A nanobody against DNA polymerase III subunit beta

The starting design was a nanobody set against DNA polymerase III subunit beta from an Alphaproteobacteria bacterium, or possibly one domain of that protein. All structures and changes in binding described here were predicted by computer, not measured.

Target sequence: MDRDQVIRILRENAEELHAMGLAKLYLFGSIARGDAKPADVDLAFEIGGNPDFSLLTQAGAMLRIEELLGKPVDLVERDYLHPRIKNRIEAEMVEVF

Starting nanobody: DVQLVESGGGLVHPGGSLRLSCAASGRTDRIRGMGWFRQAPGKDREFVAAISWISGRTYYADSVQGRFTISRDNDKNSVYLQMNSLKPEDTAVYYCAAGYSFKYVDDEEVYDYWGRGTQVTVSS

A model of the two together, with the target as the first chain:
Amino acid sequence: MDRDQVIRILRENAEELHAMGLAKLYLFGSIARGDAKPADVDLAFEIGGNPDFSLLTQAGAMLRIEELLGKPVDLVERDYLHPRIKNRIEAEMVEVF
Amino acid sequence: DVQLVESGGGLVHPGGSLRLSCAASGRTDRIRGMGWFRQAPGKDREFVAAISWISGRTYYADSVQGRFTISRDNDKNSVYLQMNSLKPEDTAVYYCAAGYSFKYVDDEEVYDYWGRGTQVTVSS
């Protein structure tokens, strides 16, 4: 599954993912870079200031995305990325929606 | 602010077992993963294990794979390390760590909070 396929599937389901609290979604890591190795799908998200977003909300979104892609997913919140890794991730990430 | 308190360390013979606990308190709503690191005398601190608070997915250092098990209790904001088949080389101070994201978990510099450590000694 390449970058374009991942982005297409996620965009096709964007309304549902928005409803789960993902205001913005970005692809990073090996798939965003175009590496051809089997790997987890790395996604970063923003919540748009939703005060009801929780650990359980994030877990639910991650599981749904894993179901949609058929691959393991790492889902991280952009605003809470550790400074050591934030610049690296932001330099390579591709906007999904 | 988050506080991490480890417990359960002690002295055990080779082949024995110990269970470490780490309790998180304070502002824990943003914690997304926790892990264990250890530091033996004269050595650098090294990764032991980590667990996601989102998925429950676990990672282990090669040196402990199959002997140690990390687990969590999200209702109590606690993580546990079950250490079986202990060896003298497992002797170290064990530190609990917590972070706001669960990525690059073997890099100690990405963890936001640290406990004070608990001593584990494996000796005949």
């Amino acid at each position: 599954m390449d970058r374009d396929q991942v982005i297409r599937i996620l965009r096709e389901n964007a309304e549902e993912l928005h409803a789960m609290g993902l205001a913005k979604l970005y692809l990073f890591g090996s798939i965003a870079r175009g590496d051809a190795k089997p790997a987890d799908v790395d996604l970063a998200f923003e919540i748009g200031g939703n005060p009801d977003f929780s650990l359980l909300t994030q877990a639910g979104a991650m599981l749904r995305i894993e179901e949609l892609l058929g691959k393991p997913v790492d889902l991280v919140e952009r605003d809470y990325l550790h400074p050591r890794i934030k610049n690296r991730i932001e330099a390579e990430m591709v906007e999904v929606f | 602010d988050v506080q991490l308190v480890e417990s359960g360390g002690g002295l055990v013979h080779p082949g024995g077992s110990l269970r470490l606990s780490c309790a998180a308190s304070g502002r824990t709503d943003r914690i997304r993963g926790m892990g264990w690191f250890r530091q033996a005398p004269g050595k650098d601190r090294e990764f032991v294990a980590a667990i996601s608070w989102i998925s429950g997915r676990t990672y282990y250092a090669d040196s402990v794979q199959g002997r140690f098990t990390i687990s969590r209790d999200n209702d109590k904001n606690s993580v546990y390390l079950q250490m079986n088949s202990l060896k003298p080389e497992d002797t170290a101070v064990y530190y609990c760590a917590a972070g706001y994201s669960f990525k690059y978990v073997d890099d100690e510099e990405v963890y936001d909070y640290w406990g004070r450590g608990t001593q584990v000694t494996v000796s005949s």

Numbering is sequential along each chain and follows no antibody scheme. In CDR1, Arg30 formed a salt bridge with the target's Glu77 and lay against Tyr80, while Arg32 met the target's Leu55 and Gln58. In CDR2, Trp53, Ile54 and Ser55 covered the target helix running from Leu55 to Met62, and Arg57 paired with the target's Asp40. In CDR3, Tyr100 rested on the target's Tyr80, Lys103 bridged to its Asp42 and Asp74, and Tyr104 and Glu109 engaged its helix bearing Arg84, Ile85 and Arg88.

Each mutant was built on, and compared with, the best design so far, called the baseline. Replacements were always in the nanobody, and the residues they touched belonged to the target.

1. The first mutant combined Ile54→Leu and Tyr100→His. Ile54 had sat against Leu55, Gln58, Ala59 and Met62, and Tyr100 against Tyr80. The pair was expected to enhance affinity and became the baseline. Both new residues kept the same partners, and the nanobody's Arg32 gained packing against Gln58. Leucine's different branching may have suited the largely hydrophobic helix face, though histidine could equally have been responsible.

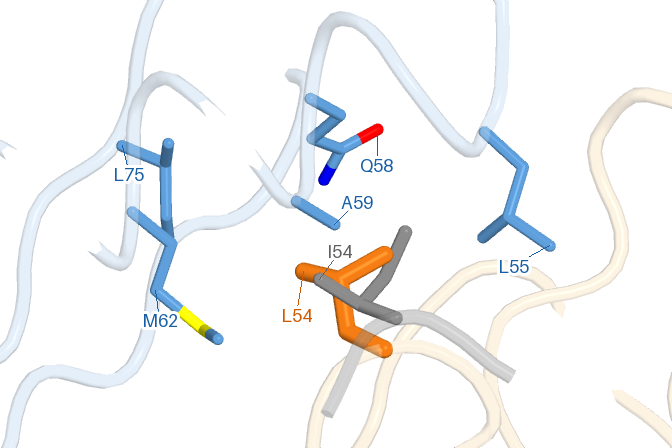
Ile54→Leu beside the target's Leu55, Gln58, Ala59 and Met62, with the old side chain gray, the new one orange and target residues blue. Throughout, dashed lines are the polar contacts of just the one model drawn; the description keeps to bonds found in a majority of the models.

2. Leu54→Phe altered the residue on that helix face, and Arg57→Ser removed an arginine that now bridged to both Asp40 and Asp74. Predicted affinity fell sharply. No reliable binding arrangement emerged, so new contacts could not be read. Serine could not neutralize the aspartates, and phenylalanine may have been too bulky.

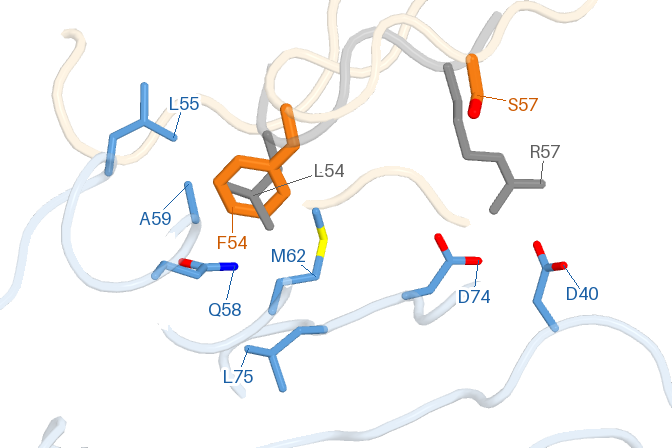
Leu54→Phe and Arg57→Ser near the target's Asp40, Leu55, Met62 and Asp74.

3. In CDR3, Asp107→Glu was paired with Val110→Ala. Asp107 had formed a salt bridge with Arg88, and Val110 had leaned on Ile85. This mutant was expected to enhance affinity, and both replacements were carried forward. Glu107 kept the bridge, Ala110 only grazed Ile85, and the nanobody's Glu109 lost a backbone hydrogen bond to His82. The contacts did not explain the gain, although the longer glutamate may have reached Arg88 more comfortably.

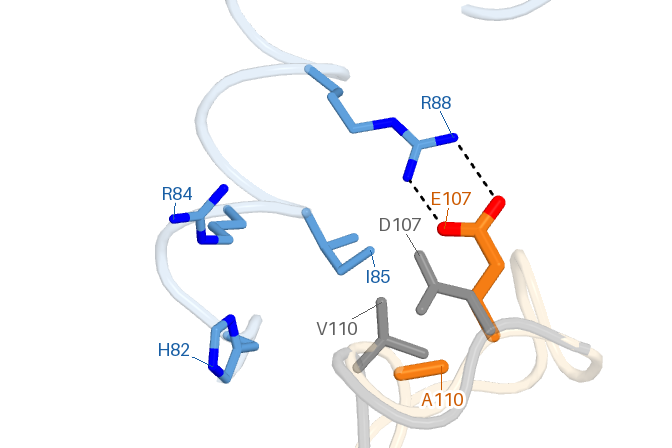
Asp107→Glu and Val110→Ala with the target's His82, Arg84, Ile85 and Arg88.

4. Arg30→Asn and Arg57→Phe exchanged two arginines, the first engaged with Glu77 and Tyr80, the second with Asp40 and Asp74. A large reduction in affinity was expected, and the nanobody could not be placed with confidence. Two acidic sites on the target had probably lost their positive partners at once.

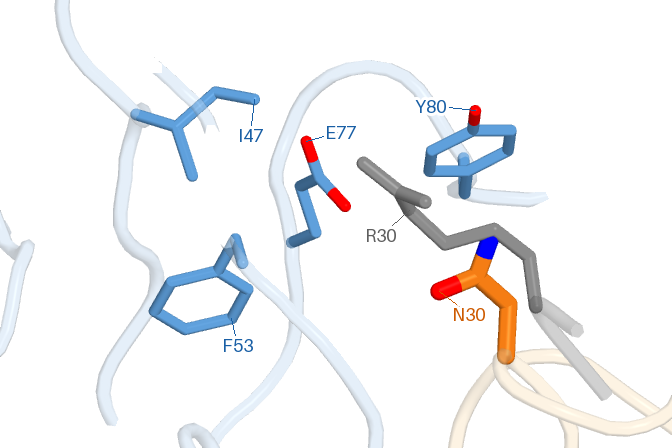
Arg30→Asn near the target's Glu77 and Tyr80.

5. Trp53→Leu and Ser55→Asn changed two CDR2 residues that, in the baseline, merely brushed Leu55 and Met62, respectively. Together they were expected to enhance affinity, giving a new baseline. Leu53 still made only slight contact, but Asn55 settled against Met62. Asparagine's extra reach may have helped, as may shedding a large ring that contributed little contact.

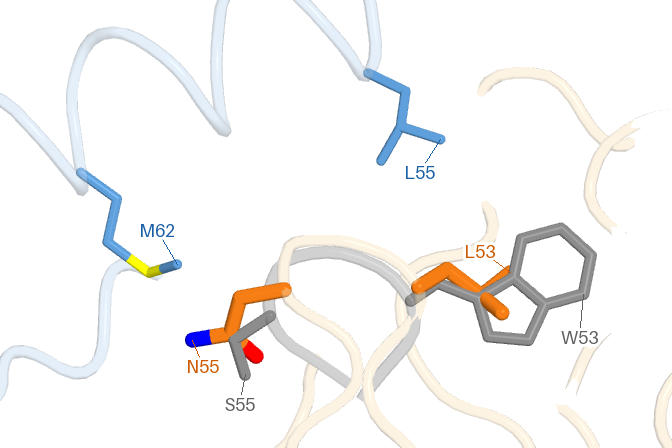
Trp53→Leu and Ser55→Asn beside the target's Leu55 and Met62.

6. Gly33→Ala affected a CDR1 position with no lasting target contact, and Ser101→Ala a CDR3 residue resting on Val76. Expected affinity was essentially unchanged, and the baseline stayed. Ala33 remained clear of the target and Ala101 kept the Val76 contact, suggesting that serine's hydroxyl was dispensable.

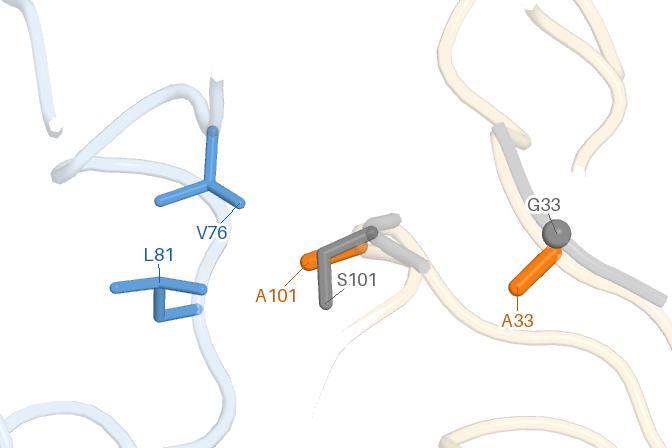
Gly33→Ala and Ser101→Ala, with the target's Val76 and Leu81.

7. Leu53→Tyr and Asn55→Phe put aromatic rings where leucine had grazed Leu55 and asparagine had met Met62. The mutant was expected to reduce affinity greatly. Yet Tyr53 packed against Leu55, and Phe55 spread across Ala59, Met62 and Leu63. The nanobody's Arg30 lost its packing on Glu77, so the rings may have gained local contact at the expense of the overall fit.

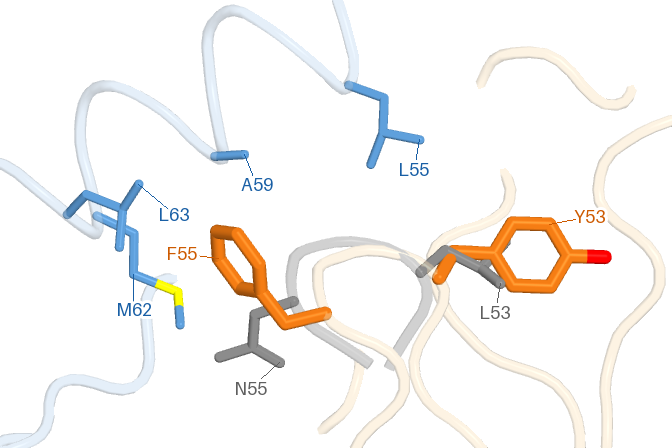
Leu53→Tyr and Asn55→Phe against the target's Leu55, Ala59, Met62 and Leu63.

8. Asn55→Ser restored the original residue beside Met62, while Phe102→Tyr added a hydroxyl to a CDR3 ring that lightly touched Asp74. Predicted affinity dropped steeply. Ser55 still met Met62, and Tyr102 lay against Asp74 and Leu75, hydrogen-bonding to the latter's backbone. Elsewhere, Arg30 lost packing on Glu77, Ser101 left Val76, and Glu109 gained contact with His82. Accommodating the hydroxyl may have shifted the loop, though the reversion could also have contributed.

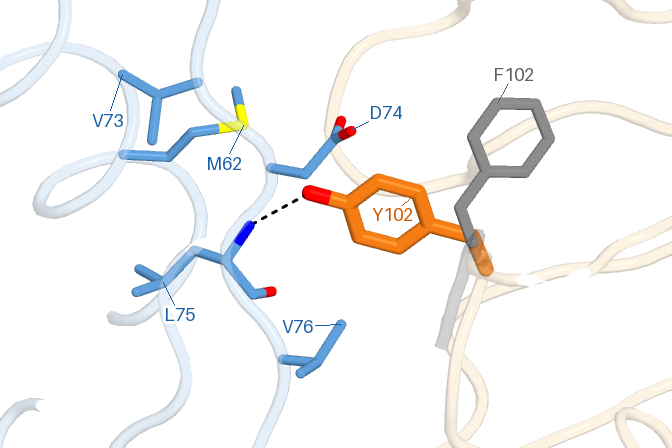
Phe102→Tyr beside the target's Asp74, Leu75 and Val76.

9. Glu107→Lys and Glu109→Gln replaced the acids paired with Arg88 and Arg84, respectively; Glu109 had also touched Ile85. These changes were expected to reduce affinity. Both salt bridges disappeared, Lys107 found no stable partner, and Gln109 retained only Ile85. The nanobody's Tyr104 also lost a contact with Ile89. This positively charged helix appeared to prefer acidic partners.

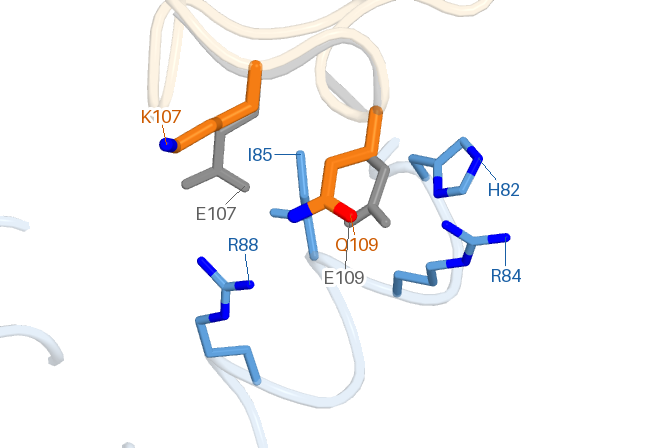
Glu107→Lys and Glu109→Gln facing the target's Arg84, Ile85 and Arg88.

10. Phe102→Leu was combined with Lys103→Asp. Phe102 had skimmed Asp74, whereas Lys103 had rested on Phe28 and bridged to Asp42 and Asp74. The expected loss of affinity was large. Leu102 had no consistent contact, and Asp103, though still on Phe28, placed a negative charge near both aspartates. The nanobody's Arg57 lost its bridge to Asp74, and CDR3 lost packing on Ile85 and Ile89. Charge repulsion was the likeliest cause.

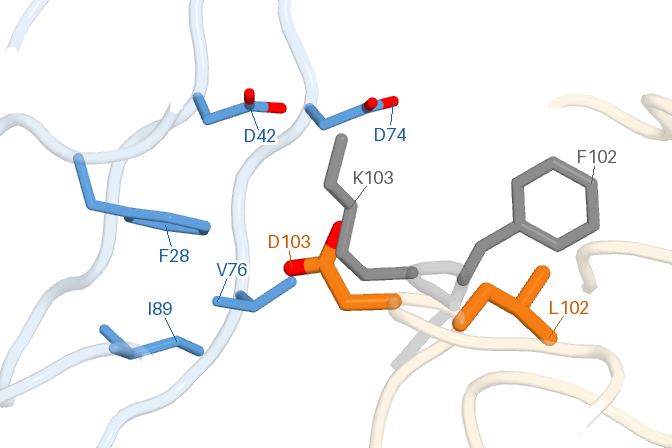
Phe102→Leu and Lys103→Asp near the target's Phe28, Asp42 and Asp74.

11. Ser101→Gly removed the side chain on Val76, and Phe102→Leu again replaced the ring near Asp74. Affinity was expected to fall. Gly101 lost its contact and Leu102 only brushed Val76, while Arg30, Arg57 and Tyr104 in the nanobody each gave up an interaction. Glycine may have loosened the loop. Because this mutant shared Leu102 with the previous one but suffered less, the comparison pointed to Asp103 as the source of that deeper loss.

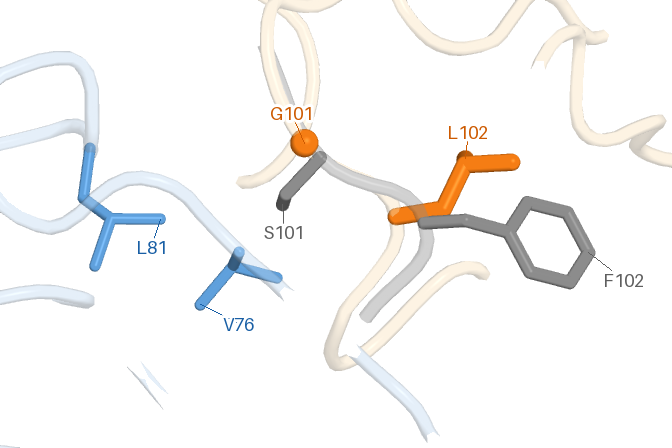
Ser101→Gly and Phe102→Leu with the target's Val76 and Leu81.

12. Arg30→Asn returned, this time with Asp112→Val in CDR3. Arg30 had held Glu77 and Tyr80, and Asp112 had lightly touched Tyr80 and His82. The combination was expected to reduce affinity. Asn30 kept Tyr80 but lost Glu77, and Val112 made no regular contact. The missing salt bridge probably mattered, while the milder outcome than in mutant 4 suggested that replacing Arg57 had added to the damage there.

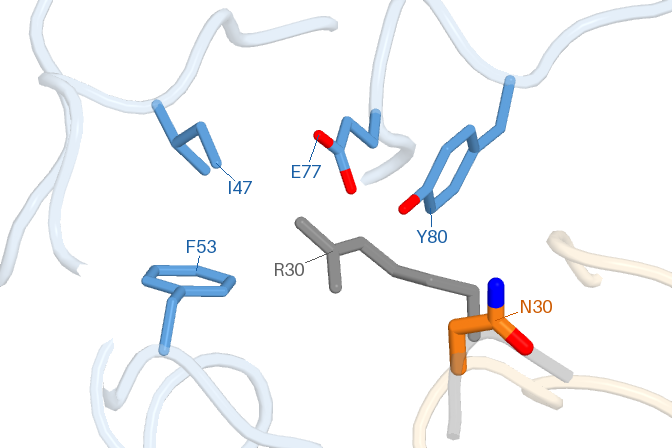
Arg30→Asn with the target's Ile47, Phe53, Glu77 and Tyr80.

13. The next replacements were Arg32→Asn and Arg57→Tyr. Arg32 had lain along Leu55 and Gln58, hydrogen-bonding to the glutamine, and Arg57 had bridged to Asp40 and Asp74. A marked reduction in affinity was predicted. Asn32 scarcely reached its partners, and Tyr57 had no steady ones. Asparagine was presumably too short, and tyrosine lacked the charge to pair with the aspartates.

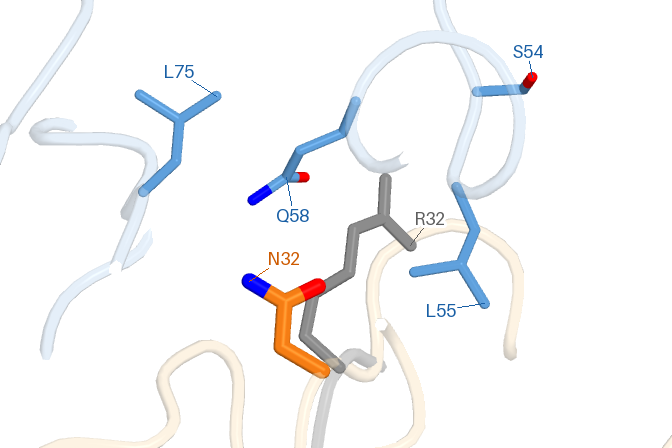
Arg32→Asn beside the target's Leu55 and Gln58.

14. Ser101→Arg enlarged the residue on Val76, and Asp112→Asn neutralized the one at the edge of Tyr80 and His82. This was expected to reduce affinity substantially. Arg101 reached Val76, Leu81 and Ile85, while Asn112 just touched Tyr80. The nanobody's Arg30 and Tyr104 lost packing on Glu77 and Arg88, respectively. A long, charged side chain probably fitted poorly in a hydrophobic spot where serine and alanine had both been accepted.

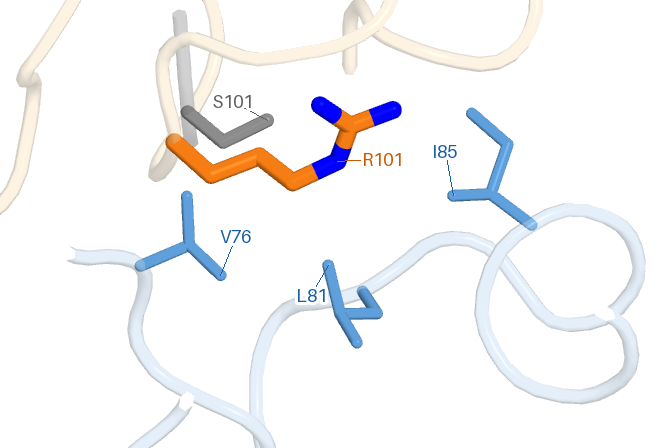
Ser101→Arg among the target's Val76, Leu81 and Ile85.

15. Arg32→Met and Leu53→Phe changed two neighbors of the target's Leu55, with Arg32 also hydrogen-bonded to Gln58. Modelled affinity declined severely. Met32 preserved the packing but not the hydrogen bond, and Phe53 pressed against Leu55. As in mutant 7, an aromatic at position 53 coincided with Arg30 losing packing on Glu77, and here Ser101 also left Val76. Either the missing polar group or the added bulk could have been responsible.

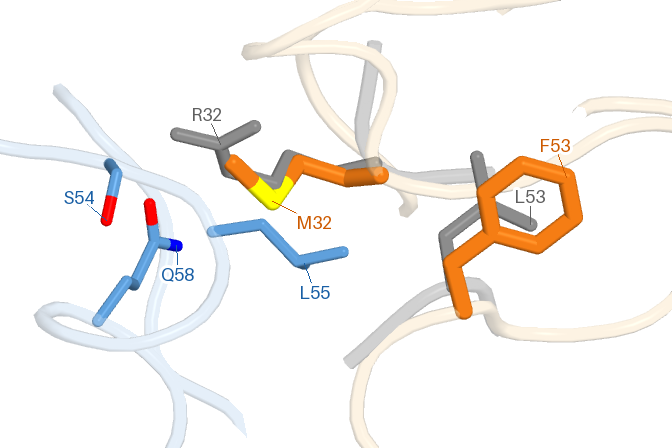
Arg32→Met and Leu53→Phe beside the target's Leu55 and Gln58.

16. Arg32→Ile replaced the partner of Leu55 and Gln58, and Tyr104→Met the ring lying across Ile85, Arg88 and Ile89. The mutant was expected to reduce affinity drastically, and its position on the target was uncertain. Isoleucine had no side-chain group for the hydrogen bond, and flexible methionine may have been a poor substitute for a broad, flat ring.

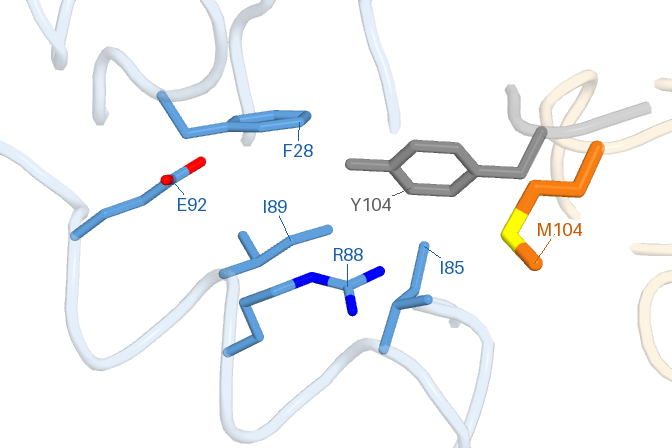
Tyr104→Met near the target's Ile85, Arg88 and Ile89.

17. Arg57→Asp reversed the charge facing Asp40 and Asp74, while Tyr104→Lys changed the residue on Ile85, Arg88 and Ile89. Far lower affinity was expected, with no dependable model of the complex. In the original arrangement, both replacements would have faced like charges: aspartate against the aspartates and lysine against Arg88.

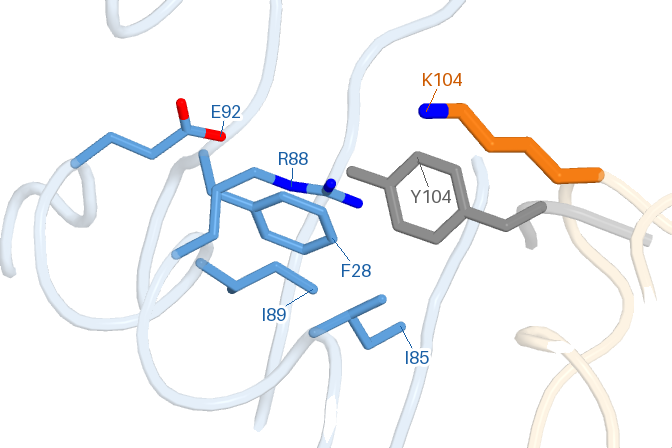
Tyr104→Lys with the target's Phe28, Ile85, Arg88, Ile89 and Glu92.

18. Arg30→Met and Arg32→Met replaced the CDR1 contacts with Glu77 and Tyr80 and with Leu55 and Gln58. The predicted cost in affinity was heavy, and no convincing placement was found. Methionine mimics arginine's hydrophobic stem but not its charged tip, so the result suggested that packing alone was insufficient for this loop.

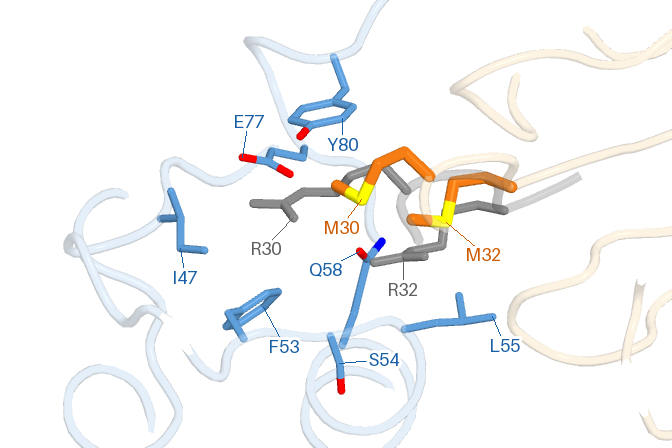
Arg30→Met and Arg32→Met near the target's Leu55, Gln58, Glu77 and Tyr80.

19. Leu54→Tyr was paired with Ala110→Gln. Leu54 had covered Leu55, Gln58, Ala59 and Met62, and Ala110 had grazed Ile85. The two were expected to reduce affinity considerably. Tyr54 kept its helix contacts and added a hydrogen bond to the Leu75 backbone, while Gln110 had no stable contact. Lys103 gained packing on Asp42, but Arg30 and Arg32 lost packing on Glu77 and Gln58. The larger ring may have pushed CDR1 out of position.

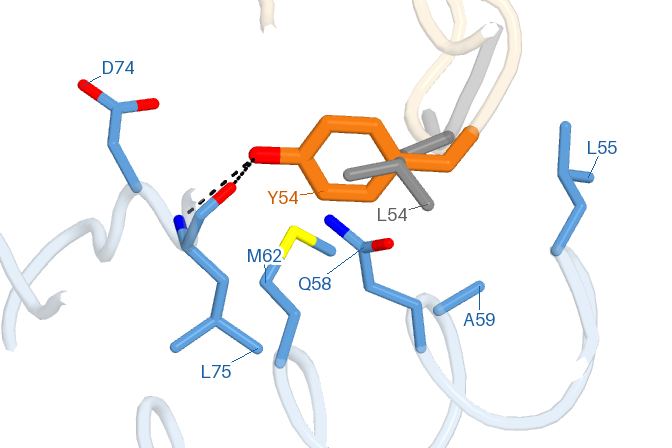
Leu54→Tyr beside the target's Leu55, Gln58, Met62 and Leu75.

The best design overall was mutant 5, carrying Trp53→Leu, Ile54→Leu, Ser55→Asn, Tyr100→His, Asp107→Glu and Val110→Ala. Its interface was modelled with confidence, and it was expected to bind far more tightly than the starting design.

Final nanobody: DVQLVESGGGLVHPGGSLRLSCAASGRTDRIRGMGWFRQAPGKDREFVAAISLLNGRTYYADSVQGRFTISRDNDKNSVYLQMNSLKPEDTAVYYCAAGHSFKYVDEEEAYDYWGRGTQVTVSS

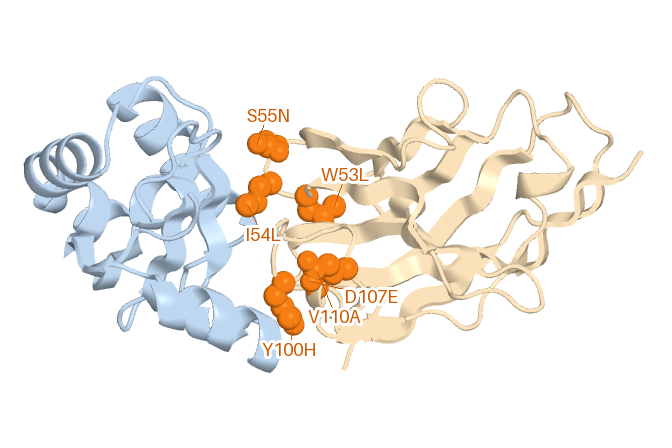
The final complex, with the target pale blue, the nanobody pale orange and side chains differing from the start shown as orange spheres.

Because replacements came in pairs, the preferences at single positions remain inferences. Above all, the predictions favored matched charges. The target's acidic residues called for Arg30 opposite Glu77, Arg57 opposite Asp40 and Asp74, and Lys103 opposite Asp42 and Asp74. Its basic helix called for Glu107 and Glu109 opposite Arg88 and Arg84. Arg32 supplied both packing and a hydrogen bond at the target's Gln58, and every mutant lacking it fared much worse.

For packing, the predictions favored moderate side chains in CDR2: leucines at 53 and 54 and asparagine at 55, facing the target's Leu55 to Met62 helix. In CDR3 they favored His100 on Tyr80, serine or alanine at 101 on Val76, and Tyr104 across Ile85, Arg88 and Ile89, along with Phe102 and a small residue at 110. They disfavored neutralizing or reversing the paired charges, placing aromatic rings at positions 53 to 55, and putting glycine or arginine at 101. Extra contact from a larger side chain repeatedly came with lost contacts elsewhere and lower predicted affinity.